Lecture notes: an antibody against the ribosomal protein bS6, edit by edit

Target, small ribosomal subunit protein bS6 from Hippea (the sequence may be one domain of it): MRYYELLYIVRPTMGEDELKAFIEGVAERIKAEGGEILKNEVWQKRSLAYPIKKFKQGYYILVHYKSEADTPKRIEEFLRLKEDVLRFITTYMLKKDIKVYENKKEEDGKSE
Starting design, an antibody Fv with heavy and light variable domains: VH: EVQLEESGPELVRPGTSVKISCKASGYIGDSMILGWVKQRPGHGFEWIGDIIARMEVTTNNEKFRGKAILTADTSSSTAYMQLSSLTSEDSAVYFCARRSSFFSPFDYWGQGTSVTVSS VL: DIVLTQAAFSNPVTLGASASISCRSSKSLDSSSFGTTLYWYLQKPGQSPQLLIYQVSNRVSGAPDRFSGSGSGTDFTLRISRVEAEDVGVYYCAQEFGWFPTFGGGTKLEIK

Backbone model:
């Protein structure tokens, strides 16, 4: 099991409800491929340096998840098929960022 | 250890362009995230933008739209910033700096490139 | 943009005394997901900035333990105990909420 950071960018023309449903759908696909979602957040709409599929902006979505090593490839294959997705990248999370989730998990267990 | 080496000082005329380079050595991070920051005396630091080189995208400060163009060459671990239509307001020290991940602050900085725009 | 406000000068201090540098944000920097993205940098004369403190209170490796950060919401403080001559420079707070870095105006540490 390893910790991953996924950043993906979707077209800026999604409505608020459509965007929420899309983001949740990606998270559900990560779970279906054996991942555990740690974070799933929209970063602000940002300008792109050059147009991608004729869009000059995009919504940036950041996902932290924990999974087996094969999961990231399957998620990227899924994202590659979505026309609303302009770009994506998956990287390993840094140890300091992983520690934040380990501490949060420990605190949640104590508050029970 | 990460080191960022910027290109040397530039003395340029108004209305021209300049391109500054930033070459990284050591582990720069899987996404190769490099940002650029402007420093003028009395004005502090202004973030210009980041390039996420392996994703081939930038996040830019709107204030610098049309002024600064960020590019990178991942094979040489080098980022570039081109400043266009130079005026005296562009005279500053320009730093490149890296992020080790999307959540990281700028933890390693180049030595700075002085740009002087003179008439 | 989130504005960070610092006084331009600290109160002058003698060597070995304590100094405090304040930073006030125009918006709360608290985040349940990313932690509080408030950082402290030192720029010594003629040098590049160096990161001292990340996420309010965490010292980077190599930062002397006489540097400590505290605060939450909109009010943050860098404290320097036992000030040394090498601590001379300008201290900047910085924030990156929403991946939009902004910097305070800097506070120059003066030694008497």
């Amino acid at each position: 099991m390893r910790y991953y950071e996924l950043l993906y960018i979707v077209r800026p023309t999604m409505g608020e409800d459509e965007l929420k449903a899309f983001i949740e759908g990606v998270a559900e696909r990560i779970k279906a491929e054996g991942g555990e979602i740690l974070k799933n957040e929209v970063w602000q709409k940002r300008s792109l340096a050059y147009p991608i599929k004729k869009f000059k902006q995009g919504y940036y979505i950041l996902v932290h998840y924990k999974s087996e090593a094969d999961t990231p490839k399957r998620i990227e294959e899924f994202l590659r098929l979505k026309e609303d997705v302009l770009r994506f990248i998956t990287t390993y999370m840094l140890k300091k960022d992983i520690k934040v989730y380990e501490n949060k998990k420990e605190e949640d267990g104590k508050s029970e | 250890e990460v080191q960022l080496e910027e290109s040397g000082p530039e003395l340029v005329r108004p209305g021209t362009s300049v391109k500054i380079s930033c070459k990284a050595s050591g582990y720069i991070g899987d996404s190769m995230i490099l940002g650029w920051v402007k420093q003028r005396p009395g004005h502090g630091f202004e973030w210009i933008g980041d390039i996420i080189a392996r994703m081939e995208v930038t996040t830019n400060n709107e204030k610098f739209r049309g002024k600064a163009i960020l590019t990178a060459d991942t094979s040489s671990s080098t980022a570039y910033m081109q400043l266009s239509s130079l005026t005296s307001e562009d005279s500053a020290v320009y730093f490149c700096a890296r992020r080790s991940s999307f959540f990281s602050p700028f933890d390693y900085w180049g030595q700075g490139t002085s740009v002087t725009v003179s008439s | 943009d989130i504005v960070l406000t610092q006084a331009a000068f600290s109160n002058p201090v003698t060597l070995g005394a304590s100094a405090s540098i304040s930073c006030r944000s125009s918006k709360s920097l608290d985040s349940s997901s990313f932690g509080t993205t408030l950082y402290w940098y030192l720029q010594k004369p003629g040098q590049s900035p160096q990161l001292l403190i990340y996420q309010v209170s965490n010292r980077v490796s190599g930062a002397p333990d006489r540097f400590s950060g505290s605060g939450s919401g909109t009010d943050f403080t860098l404290r320097i105990s036992r000030v040394e001559a090498e601590d001379v420079g300008v201290y900047y707070c910085a924030q990156e909420f929403g991946w939009f870095p902004t910097f305070g105006g800097g506070t120059k540490l003066e030694i008497k």

The prefixes H: and L: marked the antibody's heavy and light chains; residues without a prefix belonged to the target. Numbering ran sequentially along each chain. Structures and outcomes alike were computed, with each design judged at its modelled interface, and nothing was measured.

The site lay mostly on target strands. One part was greasy, with Leu7, Ile9, Phe88 and Ile89 beside Arg87. Another held Trp43, Tyr60 and Leu62, and around these ran a polar stretch including Lys39, Glu41, Arg46 and Ser47. In the starting model, H:Met55 in the second heavy loop covered the greasy part, and H:Phe102 in the third heavy loop reached Leu7, Leu62 and Ile89. L:Ser33 and L:Phe34 in the first light loop met Lys39, Glu41 and Trp43. Each design below was compared with the current lead, which changed only when a design was predicted to be better.

The first design combined H:Ser31 to Asn, in the first heavy loop, with L:Phe34 to Val. The pair was predicted to be harmful, and the lead stayed. H:Ser31 had only grazed Ile89 and Thr91, while L:Phe34 lay against Lys39, Glu41 and Trp43. Valine is smaller and not aromatic, so it may have covered Trp43 less well, but the new pose was uncertain and the edits were not separated.

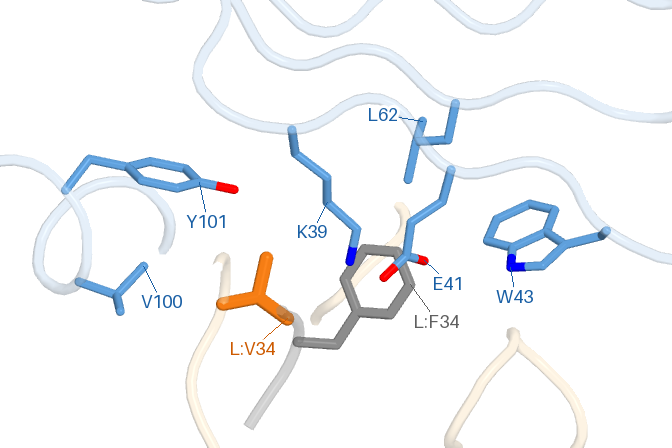
L:Phe34 to Val near target residues Lys39, Glu41 and Trp43, with the old side chain gray, the new one orange and the target blue. These views use one predicted model apiece and draw its polar contacts as dashes; the text counts only contacts that most of the models share.

Next came a single edit, L:Ser33 to Tyr. It was expected to reduce affinity and was dropped. The serine had hydrogen bonded to Glu41, and its backbone had bonded to Lys39. Tyrosine is far bulkier, which probably suited this close spot poorly; the model gave no reliable new contacts.

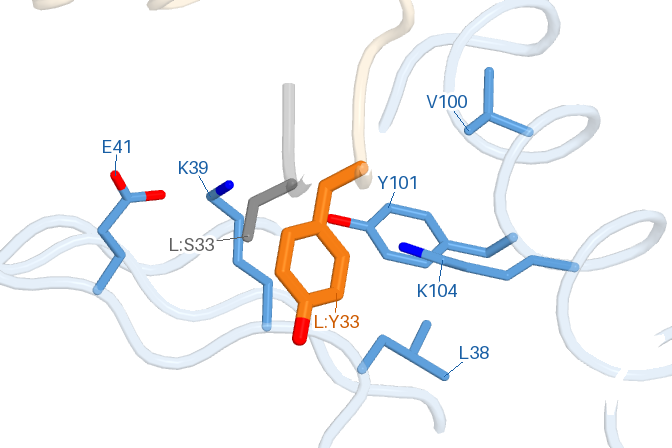
L:Ser33 to Tyr, with target residues Lys39, Glu41 and Tyr101 among those drawn.

H:Ser100 to Arg, in the third heavy loop, was tried alone. This was a poorer predicted binder, so the current lead stood. The serine had rested on Leu94, a nonpolar residue that offers a positive charge no partner, which may be why arginine did not help. Its placement was not modelled with confidence.

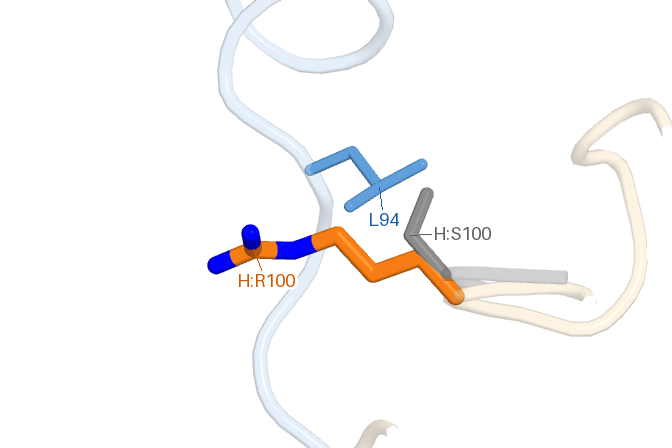
H:Ser100 to Arg beside target residue Leu94.

Three edits followed together: H:Arg54 to Phe, H:Phe102 to Tyr and L:Ser33 to Gln. The modelled interface deteriorated, and none was kept. H:Arg54, in the second heavy loop, had only skimmed Ile89. H:Phe102 had sat among Glu5, Leu7, Leu62 and Ile89, where tyrosine's added hydroxyl may have been unwelcome. With an unsettled pose, the blame could not be divided.

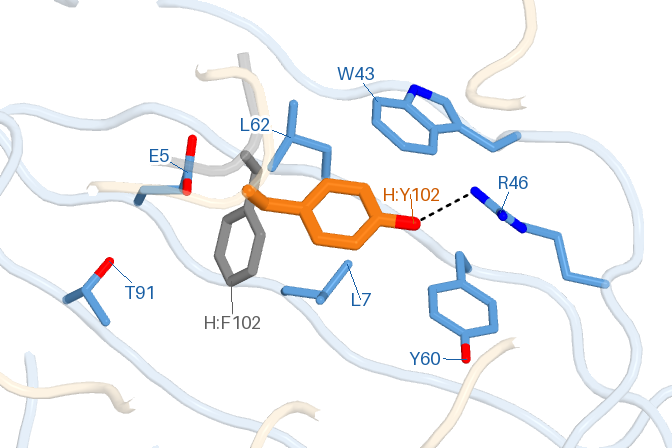
H:Phe102 to Tyr, with target residues Leu7, Trp43, Tyr60 and Leu62 among those drawn.

The next design paired H:Arg54 to Val with H:Met55 to Lys. It was predicted to be deleterious, and the lead was unchanged. H:Met55 had touched Leu7, Ile9, Arg87, Phe88 and Ile89. Lysine would bring a positive charge to a greasy patch that already holds Arg87, a likely reason for the loss, though the pose was doubtful and the valine shared the trial.

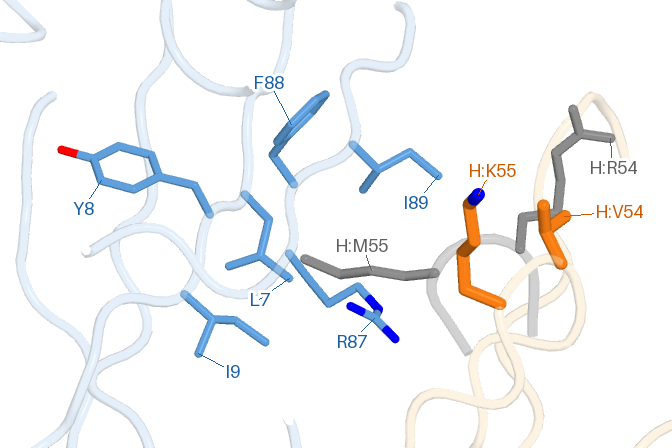
H:Arg54 to Val and H:Met55 to Lys, laid onto the earlier design's pose, near target residues Leu7, Ile9, Arg87, Phe88 and Ile89.

Two edits came next, H:Phe106 to Asp in the third heavy loop and L:Glu96 to Asp in the third light loop. Together they were predicted to be beneficial, and this design became the current lead. Neither original residue had steadily touched the target. Afterwards L:Asp96 brushed Trp43 and Gln44, while H:Asp106 still touched nothing. Nearby, L:Trp99 moved from Trp43 to Lys45. These contacts did not explain the gain, and neither edit could claim it.

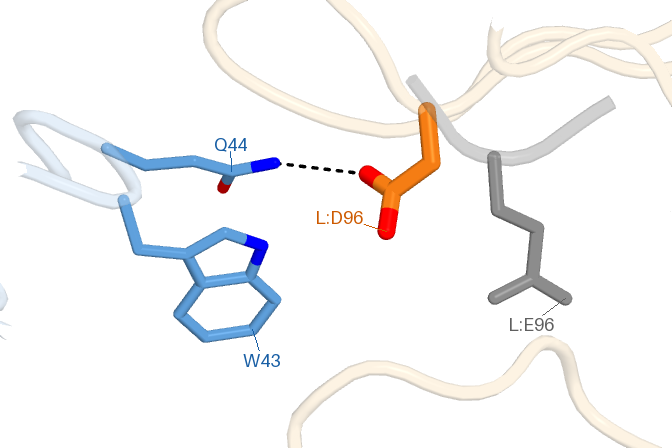
L:Glu96 to Asp near target residues Trp43 and Gln44.

H:Met55 to Leu was then tested by itself. It was predicted to be harmful, so methionine stayed. Leucine kept Arg87, Phe88 and Ile89 but lost Leu7, Ile9 and a backbone hydrogen bond to Arg87. Both side chains are greasy; the shorter, branched leucine probably could not reach as much of the patch.

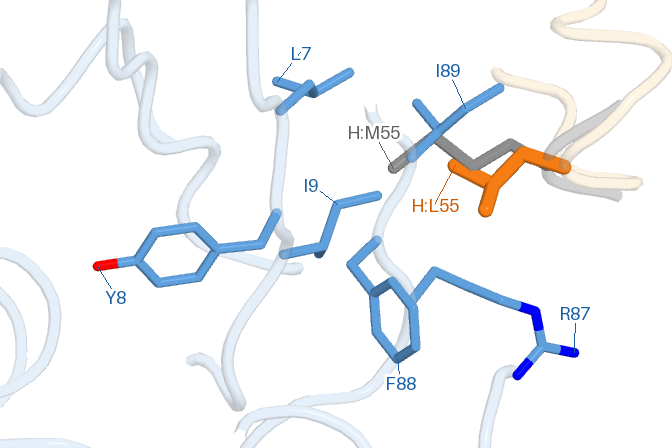
H:Met55 to Leu over target residues Leu7, Ile9, Arg87, Phe88 and Ile89.

Another triple joined H:Phe102 to Asp, H:Ser104 to Thr and L:Asp96 to Arg. The predicted damage was large, and all three were discarded. H:Phe102 had been resting on Leu7, a poor neighbor for a negative charge. L:Arg96 would also have put positive charge near Arg46. Either might have contributed, but the new pose was not dependable.

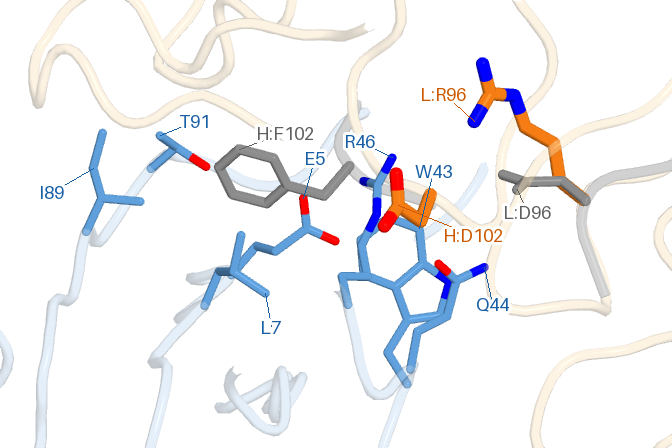
H:Phe102 to Asp and L:Asp96 to Arg, laid onto the earlier design's pose, with target residues Leu7, Trp43, Gln44 and Arg46 among those drawn.

With H:Thr59 to Val, a single edit in the second heavy loop, affinity was expected to fall, and the lead held. The threonine side chain had hydrogen bonded to Tyr60 and to the backbone of Ser47, and had touched Arg46. Valine has a similar size but no hydroxyl. It kept only contact with Tyr60, so the lost hydrogen bonds are the likeliest reason.

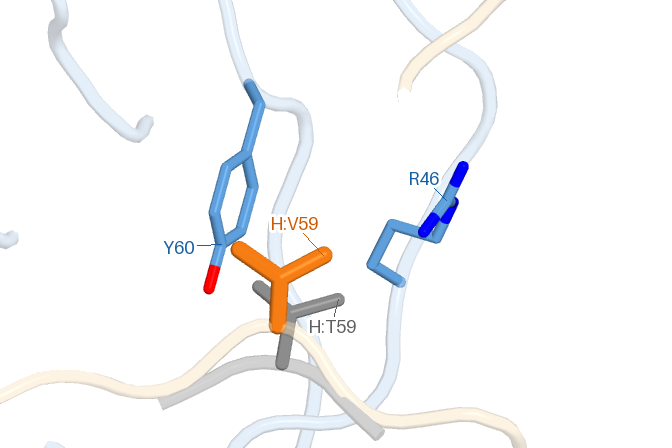
H:Thr59 to Val, with the old binder laid onto the new pose, near target residues Arg46 and Tyr60.

The same position changed again in H:Thr59 to Arg, combined with L:Phe34 to Ser. This too was a poorer predicted binder and was not carried forward. H:Arg59 lay on Trp43 and lost the bonds to Ser47 and Tyr60. L:Ser34 hydrogen bonded to Lys39 but gave up Glu41, Val42 and Trp43. Losing the aromatic ring probably mattered, yet the whole pose shifted and the two effects stayed tangled.

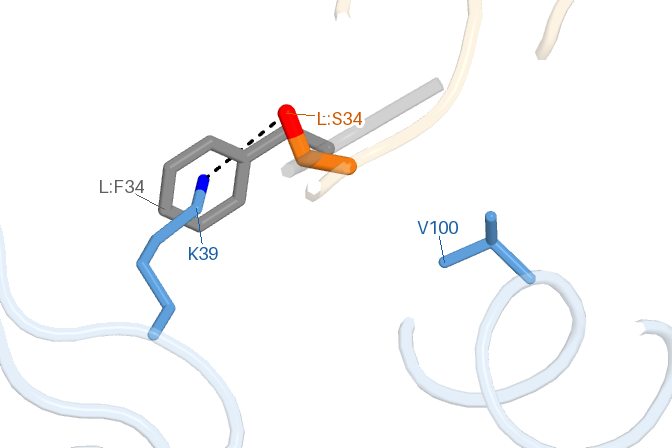
L:Phe34 to Ser, with the old binder laid onto the new pose, near target residues Lys39 and Val100.

Three heavy-chain edits came next: H:Asp30 to Leu, H:Arg99 to Trp and H:Ser101 to Arg. They were predicted to be neutral overall, so the existing lead was retained. H:Leu30 lost Thr91, and H:Trp99 removed a positive charge that had sat near Arg46. H:Arg101 left Leu94 for Trp43. The pose moved, with H:Phe103 losing Trp43 and Leu62 while H:Tyr27 gained Leu94; gains and losses may have roughly cancelled.

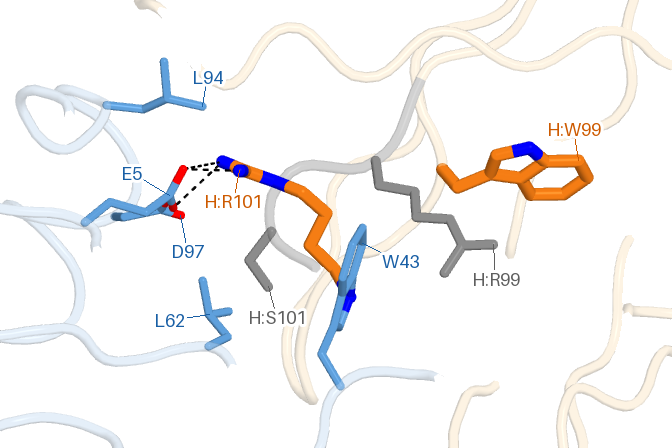
H:Arg99 to Trp and H:Ser101 to Arg, with the old binder laid onto the new pose, near target residues Glu5, Trp43, Leu62, Leu94 and Asp97.

Then H:Thr58 to Val, H:Ser101 to Gly and L:Phe97 to Arg were made together. The modelled interface improved, and the triple became the new current lead. H:Val58 kept its contact with Ala49 and the hydrogen bond between their backbones. H:Gly101 only skimmed Leu94, and L:Arg97 lightly met Gln44. Next to it, L:Asp96 formed a salt bridge with Arg46, a plausible help, but no edit was isolated.

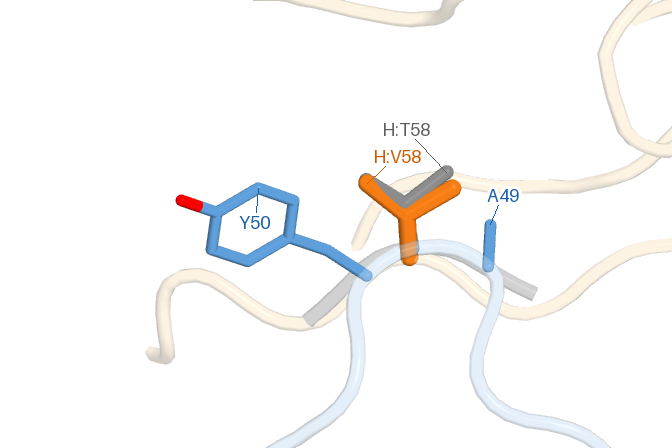
H:Thr58 to Val near target residues Ala49 and Tyr50.

H:Val57 to Tyr, H:Phe102 to Leu and L:Ser33 to Gly formed the next design. It was predicted to be strongly deleterious, and the lead was kept. H:Tyr57 actually gained contacts, including a hydrogen bond to Arg87. H:Leu102, however, left Glu5, Leu7 and Ile89 for Val42, and L:Gly33 lost Lys39 and Glu41. With no side chain to bond Glu41, glycine may have been part of the problem; the pose also shifted.

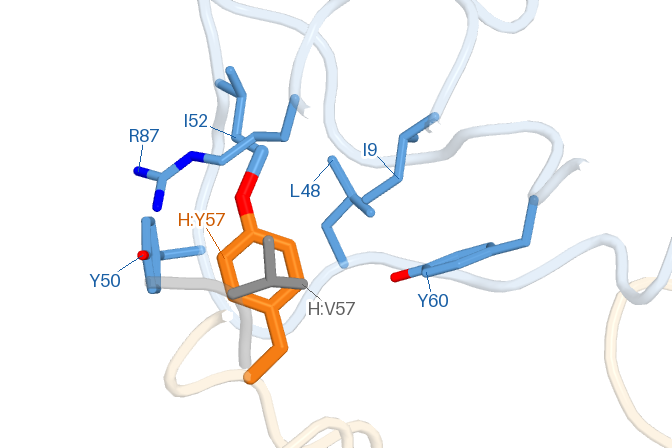
H:Val57 to Tyr, with target residues Ile9, Tyr50, Ile52 and Arg87 among those drawn.

L:Trp99 to Ser, in the third light loop, was a single edit. It was expected to enhance affinity, and it was adopted as the lead. The tryptophan had spread over Lys45, Arg46, Ser47 and Gln57. Serine replaced that with a backbone hydrogen bond to Arg46, and H:Phe102 now met Trp43 and Tyr60. A small polar residue may simply fit this polar stretch better than a large aromatic one.

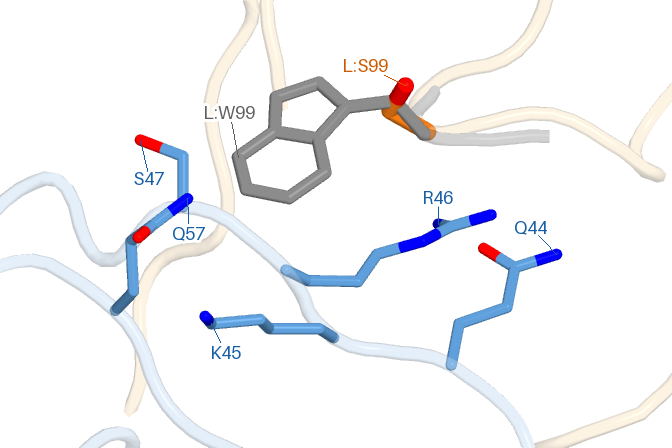
L:Trp99 to Ser near target residues Gln44, Lys45, Arg46, Ser47 and Gln57.

The next triple was H:Ile33 to Phe, H:Met55 to Leu and H:Ser100 to Arg. It was predicted to be harmful, leaving the lead in place. H:Phe33 gained Trp43, and H:Arg100 formed a salt bridge with Asp97 but sat close to the like charge of Lys96. H:Leu55 again lost Leu7 and Ile9, this time Phe88 as well. That reduced cover probably contributed, though the trial could not prove it.

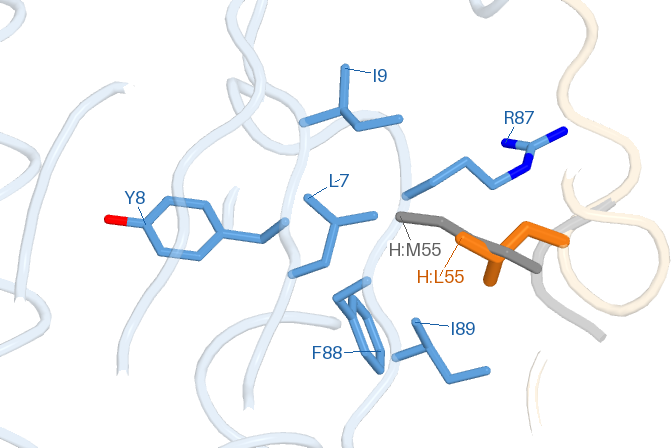
H:Met55 to Leu, in the design that also changed H:Ile33 and H:Ser100, near target residues Leu7, Ile9, Arg87, Phe88 and Ile89.

L:Ser33 to Ala removed little more than a hydroxyl. Even so, the predicted loss was large, and serine remained. The hydrogen bond to Glu41 disappeared, as did the backbone bond to Lys39, leaving alanine just grazing Glu16 and Val42. Without its hydroxyl, the residue could no longer bond Glu41 through its side chain, which probably explains part of the loss.

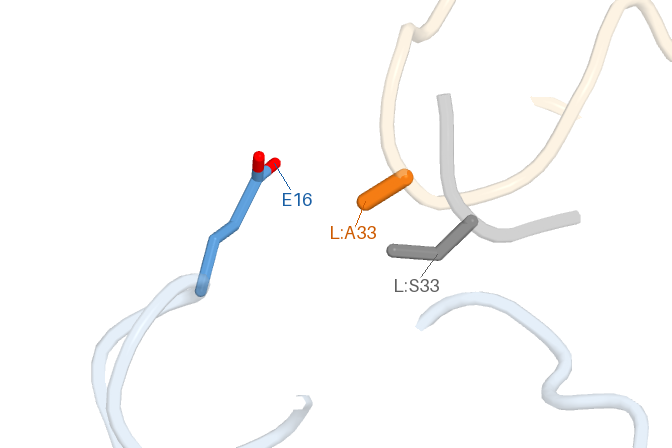
L:Ser33 to Ala, with the old binder laid onto the new pose, near target residue Glu16.

H:Met55 to Leu returned alongside L:Asn58 to Tyr, in the second light loop. The design was a poorer predicted binder and was set aside. L:58 had no steady target contact before or after. H:Leu55 once more missed Leu7 and Ile9, in keeping with its result alone, so its shorter reach is the likelier cause.

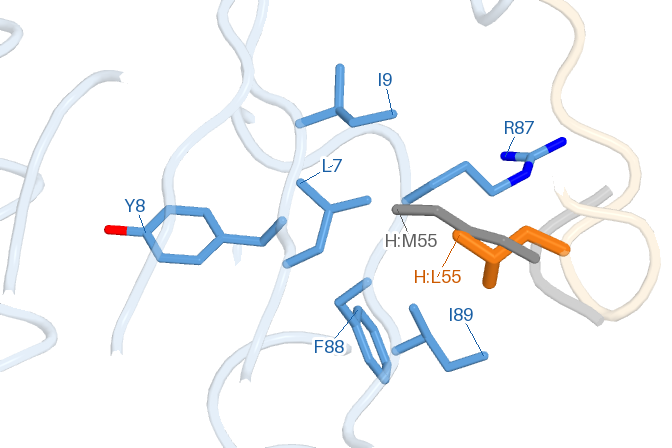
H:Met55 to Leu, in the design that also changed L:Asn58, near target residues Leu7, Ile9, Arg87, Phe88 and Ile89.

The overall best was therefore the lead set by L:Trp99 to Ser. It also carried H:Thr58 to Val, H:Ser101 to Gly, H:Phe106 to Asp, L:Glu96 to Asp and L:Phe97 to Arg, and it was predicted to be far better than the start.

Final design: VH: EVQLEESGPELVRPGTSVKISCKASGYIGDSMILGWVKQRPGHGFEWIGDIIARMEVVTNNEKFRGKAILTADTSSSTAYMQLSSLTSEDSAVYFCARRSGFFSPDDYWGQGTSVTVSS VL: DIVLTQAAFSNPVTLGASASISCRSSKSLDSSSFGTTLYWYLQKPGQSPQLLIYQVSNRVSGAPDRFSGSGSGTDFTLRISRVEAEDVGVYYCAQDRGSFPTFGGGTKLEIK

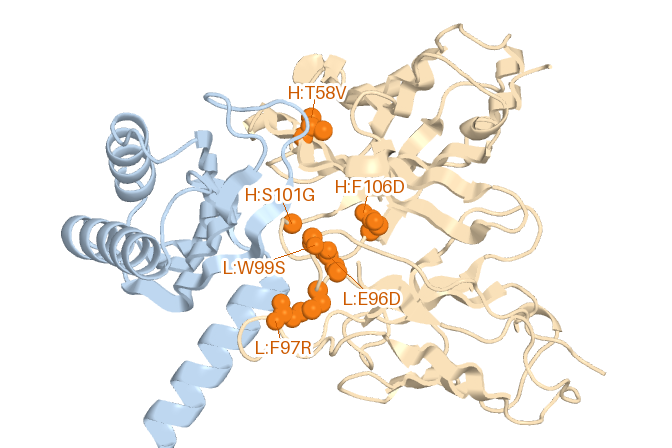
The whole final complex, with the target pale blue, the binder pale orange and the side chains that differ from the start shown as orange spheres.

What, then, do the predictions favor against this target? At H:55 they favor a long, flexible, greasy side chain: methionine covered Leu7, Ile9, Arg87, Phe88 and Ile89, and leucine lost ground alone and in company. At L:33 they favor serine, small and able to hydrogen bond to Glu41; tyrosine and alanine each failed alone, while glutamine and glycine failed only in combinations. At H:59, threonine's hydroxyl appears useful, since valine alone was worse.

Other lessons are softer. Keeping phenylalanine at H:102 and L:34, near Trp43, looks prudent, but every replacement there was tested with other edits. A small residue at L:99 is well supported by a single edit. Aspartate at L:96, facing Arg46, and arginine at L:97 arrived in improved groups, so their own shares are unknown, as is that of valine at H:58. The predictions advise against arginine at H:100, beside Leu94 and Lys96, and give reason for caution about placing charge in the greasy patch or bulk where the polar edge calls for a small hydrogen-bonding residue.